Mutating a nanobody against a Lactobacillus maltose acetyltransferase domain protein

The target, a maltose acetyltransferase domain-containing protein from Lactobacillus intestinalis (possibly a single domain of it): MDSDLEKMLAGQPHNPASPVLSQMSQLAHRLCRDYSLHTETDKVERDAILDKLFPDHKDGIHVQGPVNVDYGKFTHIGKEFFANFNFTVLDGASVTIGDNVCVGLM

The starting nanobody: DVQLVESGGGVVQPGGSLRLSCVASGYSSDIFYAGWYRQAPGKEREKVAHIVGDTYIRYADSAKGRFTISRDESKNTVYLQMNSLRPEDTAAYYCRAELLTDYDDYWGQGTLVTVSS

Computed backbone of the complex, before any changes:
Amino acid sequence: MDSDLEKMLAGQPHNPASPVLSQMSQLAHRLCRDYSLHTETDKVERDAILDKLFPDHKDGIHVQGPVNVDYGKFTHIGKEFFANFNFTVLDGASVTIGDNVCVGLM
Amino acid sequence: DVQLVESGGGVVQPGGSLRLSCVASGYSSDIFYAGWYRQAPGKEREKVAHIVGDTYIRYADSAKGRFTISRDESKNTVYLQMNSLRPEDTAAYYCRAELLTDYDDYWGQGTLVTVSS
């Protein structure tokens, strides 16, 4: 495992510009951009992107978009998650979201 | 050139057990996500179980208590132990993976499980 990735996940000082971490964040950002290019009527395409971006999510996920993450992989999402506009998570450390959580409501 | 090869499917009587294996090869980083999906004839593919890293294991309600997902990092293999099998578990079973440092989906070709008397 990459040394800076190990340090990051352990909450230690690390280089976010390392080649491995840089590549991971760039790929995640591309997925986020792709997500914003689809409308809510493109449910199949949007769900496929969410599966790649947040591989550890349970059923009932809804993300209005835009979405912004550092990586996505280190965000763990429970059942019936609803995120309104501009959901942003900086998952340079593991982030856990429980069941029936709503984010970005007025 | 990531390849996932499933094995362990077959025909079994109700109440029986099968252990599916998914062997991964041709990758440049560790497997981060591994999951088992199934598709019965005329139905959409559905998730059965997944394991993320070492600590995040999830099961579909239909599999809970009967199926166990596990991995052996030394063999780059992900297992699905299926116990107390029922006719409704009859399906093609697929392994899905994501590597730690990329975001592409990798799928196996599937292994068939038939539960009938």
């Amino acid at each position: 495992m990459d040394s800076d990735l190990e340090k990051m996940l352990a909450g230690q000082p690390h280089n976010p510009a390392s080649p491995v971490l840089s590549q991971m964040s760039q790929l995640a950002h591309r997925l986020c951009r792709d997500y914003s290019l689809h409308t809510e009527t493109d449910k199949v395409e949007r769900d496929a992107i969410l599966d790649k971006l947040f591989p550890d999510h349970k059923d009932g996920i809804h993300v209005q978009g835009p979405v912004n993450v550092d990586y996505g992989k280190f965000t763990h999402i429970g059942k019936e998650f609803f995120a309104n506009f501009n959901f942003t998570v900086l998952d340079g450390a593991s982030v856990t979201i429980g069941d029936n959580v709503c984010v970005g409501l007025m | 050139d990531v390849q996932l090869v499933e094995s362990g499917g077959g025909v079994v009587q109700p109440g029986g057990s099968l252990r599916l294996s998914c062997v991964a090869s041709g990758y440049s980083s560790d497997i981060f996500y591994a999951g088992w999906y199934r598709q019965a004839p005329g139905k959409e593919r559905e998730k059965v179980a997944h394991i993320v890293g070492d600590t995040y294991i999830r099961y579909a309600d239909s599999a809970k208590g009967r199926f166990t997902i596990s991995r052996d990092e030394s063999k780059n293999t992900v297992y699905l132990q299926m116990n107390s099998l029922r006719p409704e578990d009859t399906a093609a079973y697929y392994c899905r993976a994501e590597l730690l440092t990329d975001y592409d989906d990798y799928w196996g070709q599937g292994t068939l499980v038939t539960v009938s008397s």

Numbering runs sequentially along each chain, not by an antibody scheme. All structures here are predictions, and every verdict on binding is computed from them rather than measured.

The site combines target helices, bearing Leu5, Met24, Leu27, Leu31, Asp51 and Lys52, with loops bearing Pro55, Asp56, Lys58, Lys73 and Phe74, and a strand bearing His76. The nanobody's CDR3 faces the helices and Lys73, CDR1 lies against Pro55, and CDR2 meets Asp56. Each mutant is made from, and compared with, the baseline: the best design so far.

1. What does Y56I+Y103L do? In CDR2, Tyr56 touches target Asp56 and His76 and hydrogen-bonds to Ser94. In CDR3, Tyr103 lies against target Met24, Leu27, Ala28, Leu31, Tyr71 and Lys73, with hydrogen bonds to the target backbone. Computed binding goes down sharply, and no reliable pose emerges. Losing two aromatic rings and their hydroxyls may be too much, but the effects cannot be separated.

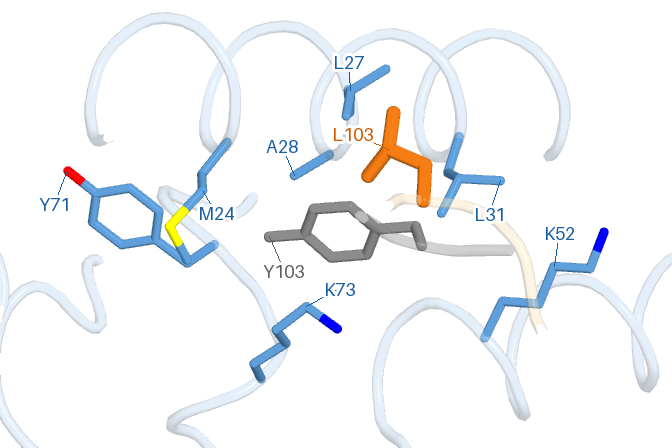
Y103L overlaid on the earlier pose near target Met24, Leu27 and Tyr71, with the old side chain gray, the new one orange and target residues blue. Only one of the repeated predictions is pictured each time, with dashes for its possible hydrogen bonds; the description keeps to bonds found in a majority of the models.

2. How does V52L fare, given that Val52 in CDR2 rests against target Asp56? The modelled interface deteriorates. The mutant's placement is uncertain, so crowding by the longer leucine is only a guess.

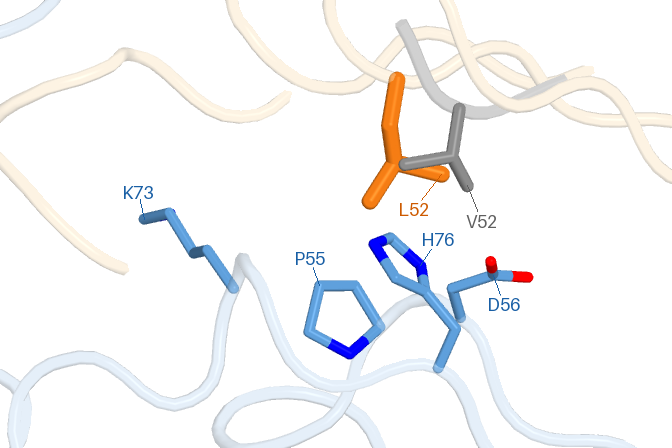
V52L beside target Pro55, Asp56 and Lys73.

3. Leu100 in CDR3 touches target Met1 and Leu5; what happens with L100W? It is expected to hurt. Tryptophan additionally reaches target Leu9 and Phe74, but the binder's Phe32 loses Phe74, and its Glu98 loses Pro55 and a salt bridge to Lys73. The bulky ring may gain contacts at its neighbours' expense.

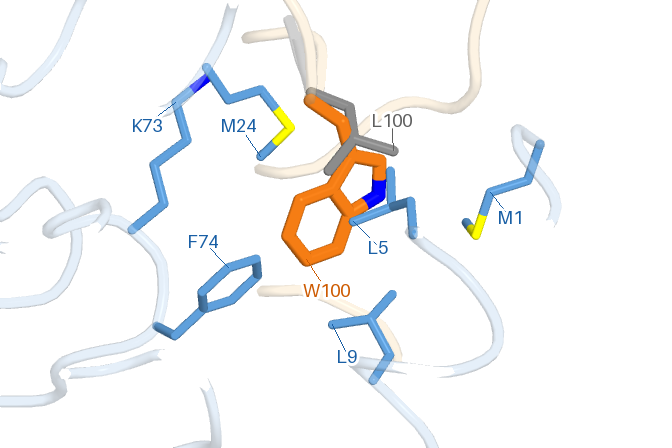
L100W among target Met1, Leu5, Leu9 and Phe74.

4. What about Y56L, replacing the tyrosine that meets target Asp56, His76 and Ser94? Predicted binding is essentially unchanged, and the baseline stays. Leucine still touches Asp56 and His76, while some CDR3 contacts rearrange. The lost hydrogen bond to Ser94 seems dispensable.

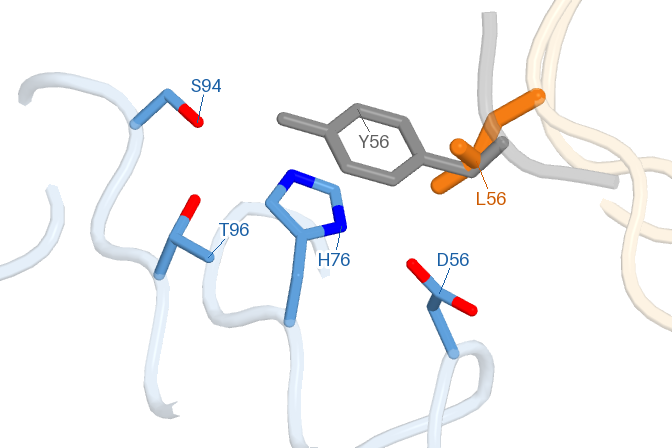
Y56L near target Asp56, His76 and Ser94.

5. Tyr33 in CDR1 sits on target Pro55, and Tyr103 lies against the helix bearing Leu27; how does Y33L+Y103W compare? The pair is predicted to be harmful, and the model cannot place it with confidence. Leucine offers proline no flat ring, and tryptophan may be too large, but either mutation could be responsible.

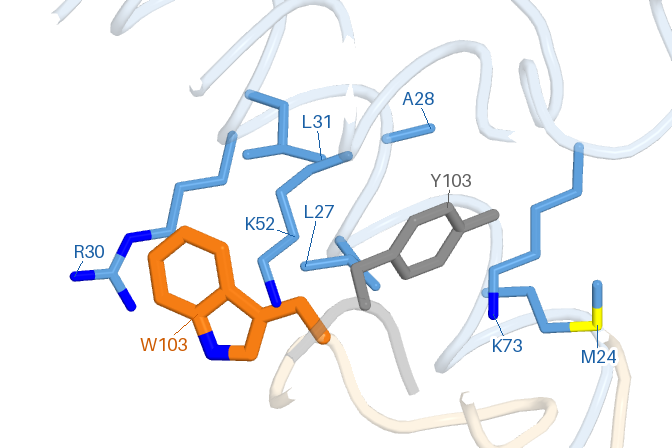
Y103W near target Met24, Leu27, Leu31 and Lys73.

6. What follows from D102Y, where Asp102 in CDR3 hydrogen-bonds to target Lys73 through its backbone? The modelled interface improves, and this becomes the baseline. Tyrosine only grazes target Leu27. Neighbouring CDR3 residues gain helix contacts and lose bonds to Lys73, much as in mutant 4, so the contacts do not explain the gain.

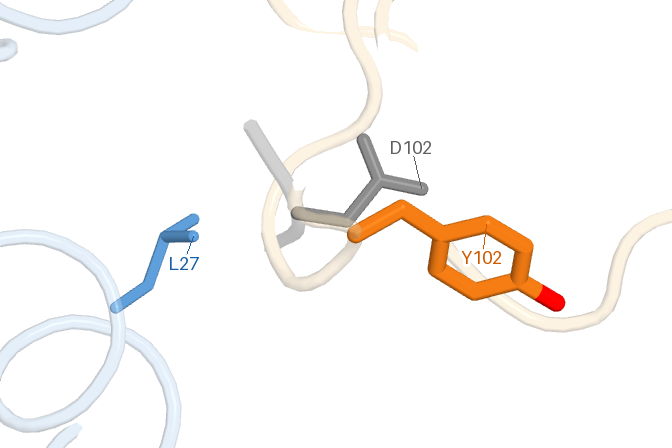
D102Y beside target Leu27.

7. His50 in CDR2 hydrogen-bonds to target Asp56, and Leu100 now touches target Leu5 and Met24; what does H50F+L100D do? Computed binding goes down. The pose shifts: Phe50 lies against target Pro55 and Asp56, Asp100 just brushes Gln23, and the binder's Phe32 leaves its usual partners. Both a lost hydrogen bond and a charge facing nonpolar residues could contribute.

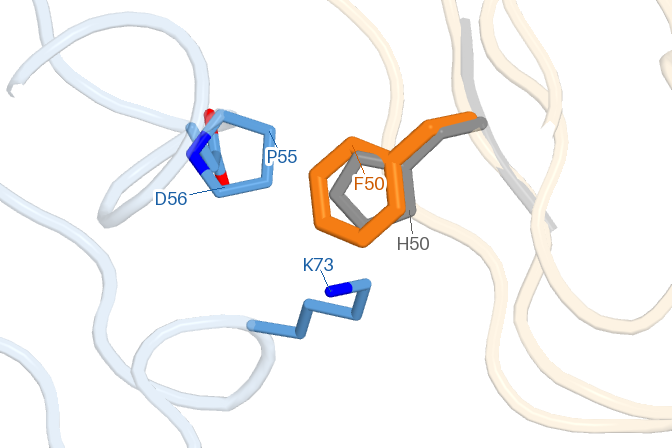
H50F near target Pro55, Asp56 and Lys73, with the old binder overlaid on the new pose.

8. How does Y56R fare, with Tyr56 now touching only target His76? Predicted binding is greatly reduced, and there is no dependable pose to inspect. One possibility is excess positive charge, since the binder's nearby Arg58 already sits close to target Lys58.

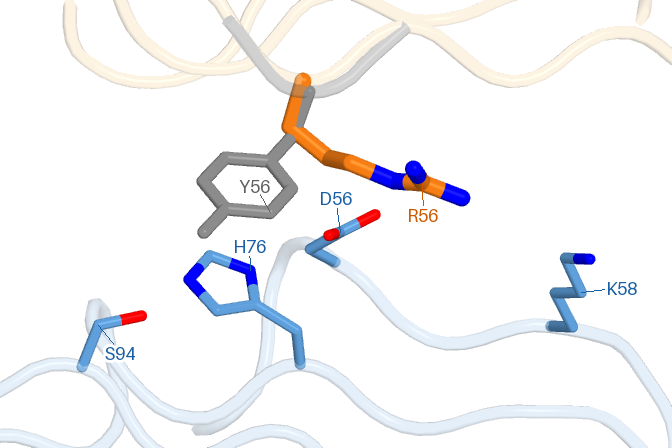
Y56R overlaid on the earlier pose near target Asp56, Lys58 and His76.

9. What does H50F do alone to a position that hydrogen-bonds to target Asp56? It is predicted to be harmful. Phenylalanine again rests on target Pro55 and Asp56 in a shifted pose, and the binder's Phe32 loses Pro55 and Phe74. The histidine's bond probably helps fix the orientation. H50F alone could account for mutant 7, leaving the effect of L100D unknown.

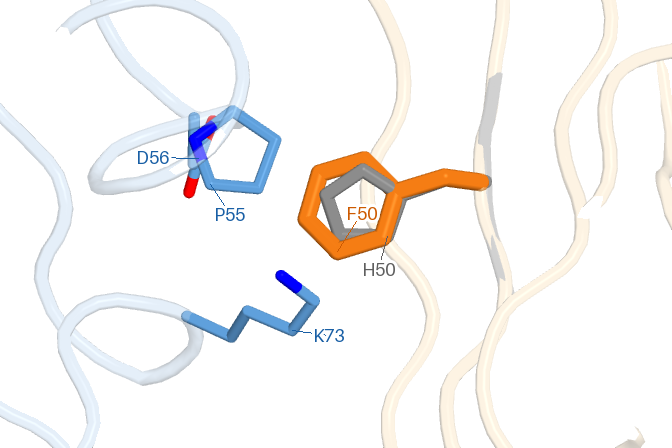
H50F beside target Pro55 and Asp56, with the old binder overlaid on the new pose.

10. Tyr56 touches target His76, while Arg58 in CDR2 forms a salt bridge with target Asp56 close to Lys58; what comes of Y56R+R58Y? Predicted binding is improved, and both mutations join the baseline. Arg56 takes over the salt bridge and hydrogen-bonds to His76. Tyr58 lies along target Lys58 and hydrogen-bonds to Asp59. Given mutant 8, Arg56 seems to depend on the change at 58, perhaps because it relieves repulsion. R58Y is not tested alone.

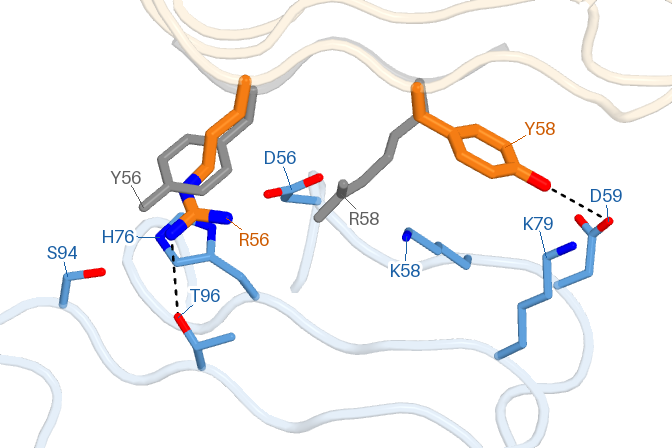
Y56R+R58Y among target Asp56, Lys58, Asp59 and His76.

11. Glu98 in CDR3 lies against target Lys52 and Pro55; what does the charge reversal E98R do? The modelled interface deteriorates badly. Arginine makes a salt bridge with target Asp51, but the binder's Phe32 loses Pro55 and its Asp105 loses Lys52. A positive charge probably sits poorly near target Lys52 and Lys73, despite the new bridge.

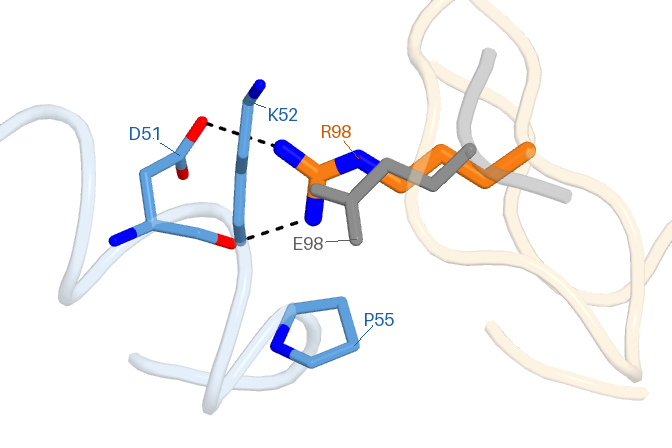
E98R near target Asp51, Lys52 and Pro55.

12. What is the effect of F32T, where Phe32 in CDR1 contacts target Pro55, Lys73 and Phe74? It is expected to hurt. Threonine scarcely reaches Lys73, and the binder's Glu98 also loses Pro55. A small side chain apparently cannot span this patch.

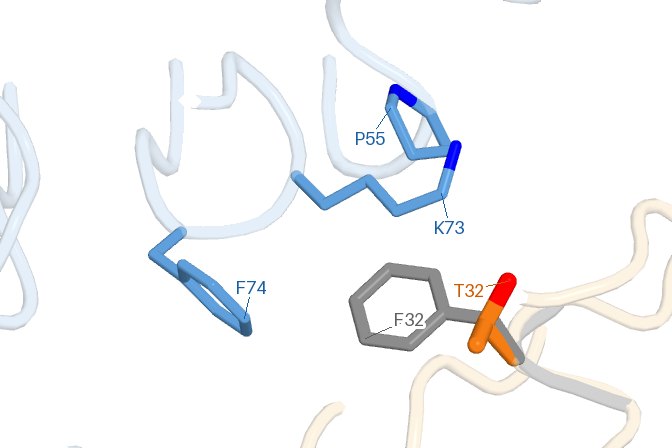
F32T facing target Pro55, Lys73 and Phe74.

13. How does F32V+R96H compare, replacing that same ring along with Arg96, a CDR3 residue that skims target Asp51 and Lys52? Computed binding goes down steeply. Valine keeps only target Lys73, and histidine makes no lasting contact. The missing ring probably matters, as in mutant 12, though each mutation's share is unknown.

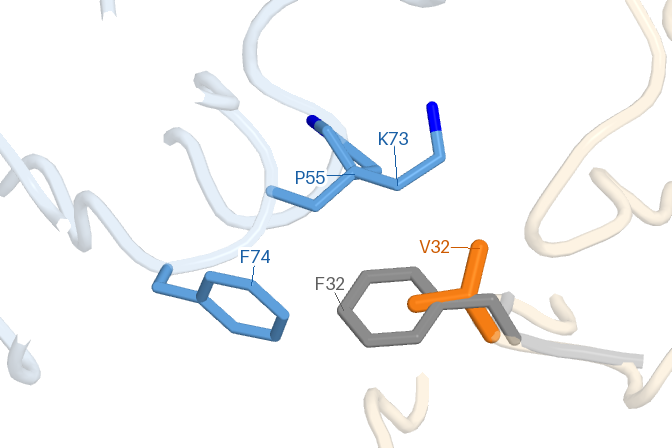
F32V facing target Pro55, Lys73 and Phe74.

14. And F32Y, at the same position against target Pro55, Lys73 and Phe74? This mutation is predicted to be helpful and enters the baseline. Tyrosine keeps all those contacts and adds a hydrogen bond to the Lys73 backbone. Its ring likely preserves the fit while its hydroxyl adds a polar anchor.

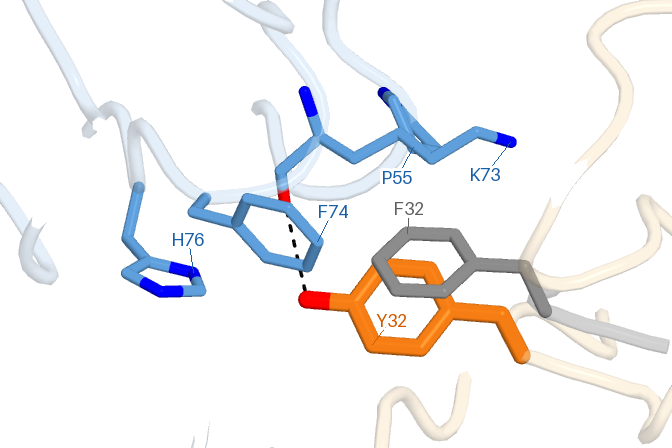
F32Y with target Pro55, Lys73, Phe74 and His76.

15. Glu98 touches target Lys52 and Pro55 and again bridges to Lys73, while Tyr103 fills the hollow around target Leu27; what does E98D+Y103S do? Predicted binding is severely reduced. Aspartate hardly reaches the glutamate's partners, and serine retains only Leu27. Both side chains look too short, though neither mutation is isolated here.

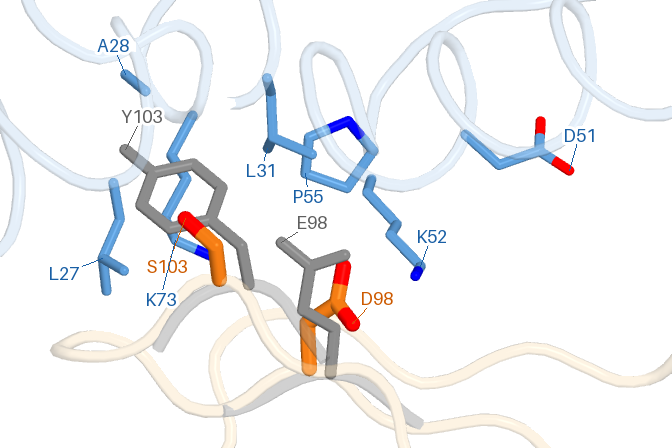
E98D+Y103S near target Leu27, Leu31, Lys52, Pro55 and Lys73.

16. What does Y103H do, given that Tyr103 lines that hollow and hydrogen-bonds to the backbone of target Tyr71? It is expected to hurt a great deal. Histidine keeps much of the packing and bonds to the backbone of target Lys52, but loses Met24 and Tyr71. The smaller, more polar ring probably fills this largely nonpolar space less well.

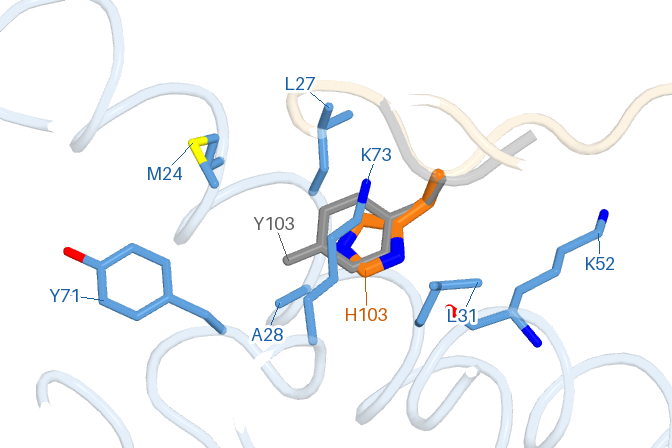
Y103H among target Met24, Leu27, Lys52 and Tyr71.

17. How does E98Q fare in place of the glutamate that meets target Lys52, Pro55 and Lys73? It is predicted to be harmless but no real gain, so Glu98 stays. Glutamine still touches Pro55 and hydrogen-bonds to Lys73 and the Lys52 backbone. Length and polarity seem to matter more here than negative charge.

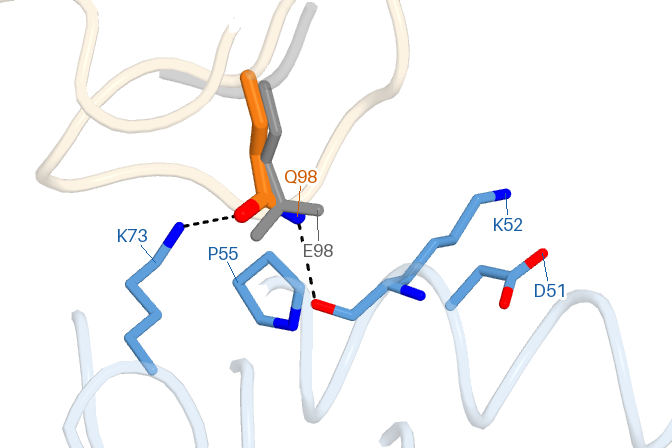
E98Q near target Lys52, Pro55 and Lys73.

18. Tyr33 rests on target Pro55; what happens with Y33K? The modelled interface deteriorates markedly. Lysine still touches Pro55 and bonds to its backbone, but the binder's His50 loses target Asp56, and framework residue Lys47 loses the target His57 backbone. The tyrosine ring may help position these neighbouring contacts.

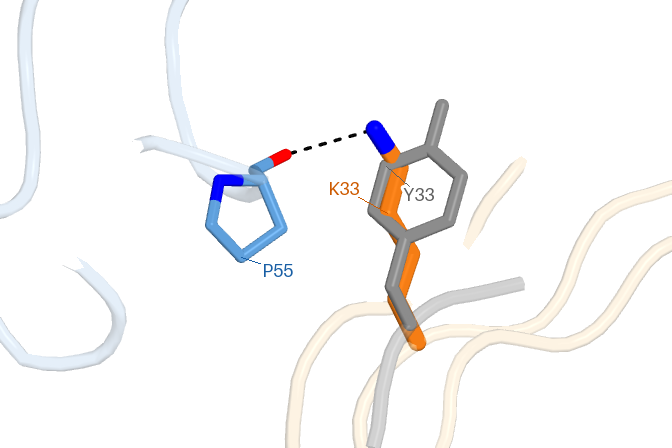
Y33K beside target Pro55.

19. What does E98I do at the position facing target Lys52, Pro55 and Lys73? Computed binding goes far down. Isoleucine touches only Pro55, which the binder's Tyr32 now loses. Unlike glutamate or glutamine, it cannot accept a hydrogen bond from Lys73, a likely reason for the drop.

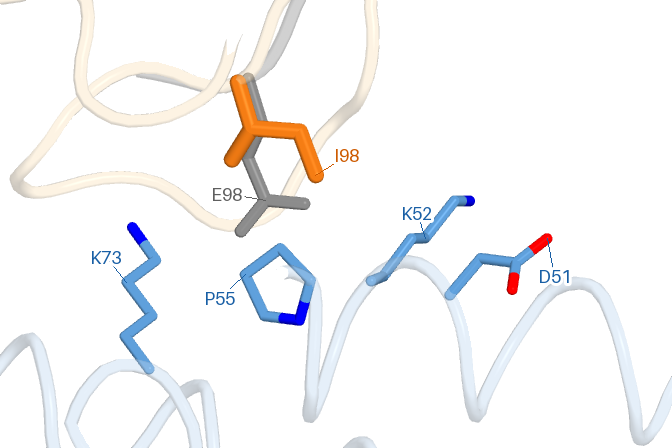
E98I near target Lys52, Pro55 and Lys73.

The best design is mutant 14, carrying F32Y+Y56R+R58Y+D102Y. Its interface is confidently modelled, and its predicted binding is greatly improved over the start.

Its sequence: DVQLVESGGGVVQPGGSLRLSCVASGYSSDIYYAGWYRQAPGKEREKVAHIVGDTRIYYADSAKGRFTISRDESKNTVYLQMNSLRPEDTAAYYCRAELLTYYDDYWGQGTLVTVSS

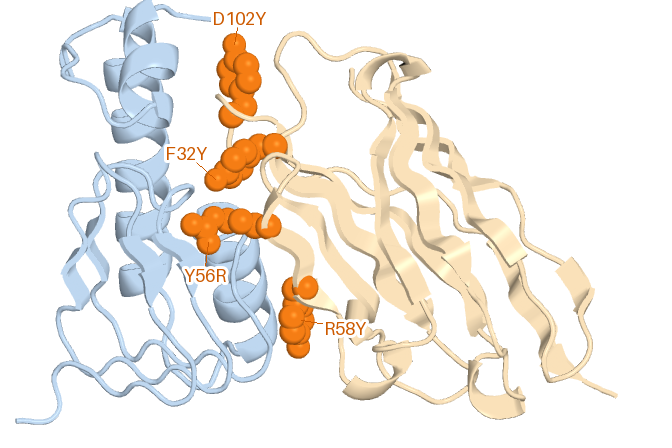
The final complex, with the target pale blue, the binder pale orange and the mutated side chains as orange spheres.

For this target, the predictions favor aromatic rings at the main packing sites: tyrosine at binder position 103 against the target's Met24–Leu31 helix and Tyr71, tyrosine at 32 across target Pro55, Lys73 and Phe74, and tyrosine at 33 on Pro55. Position 98 needs the reach and polarity of glutamate or glutamine to meet target Lys73. Around target Asp56, they favor His50 as a hydrogen-bond partner, a compact Val52, and Arg56 together with Tyr58. They also prefer tyrosine to aspartate at 102, for reasons that remain unclear.

The predictions argue against small side chains at 32, histidine at 103, lysine at 33, phenylalanine at 50, arginine or isoleucine at 98, extra bulk at 52 or 100, and arginines at both 56 and 58. A new contact is a poor trade when it costs the contacts around it.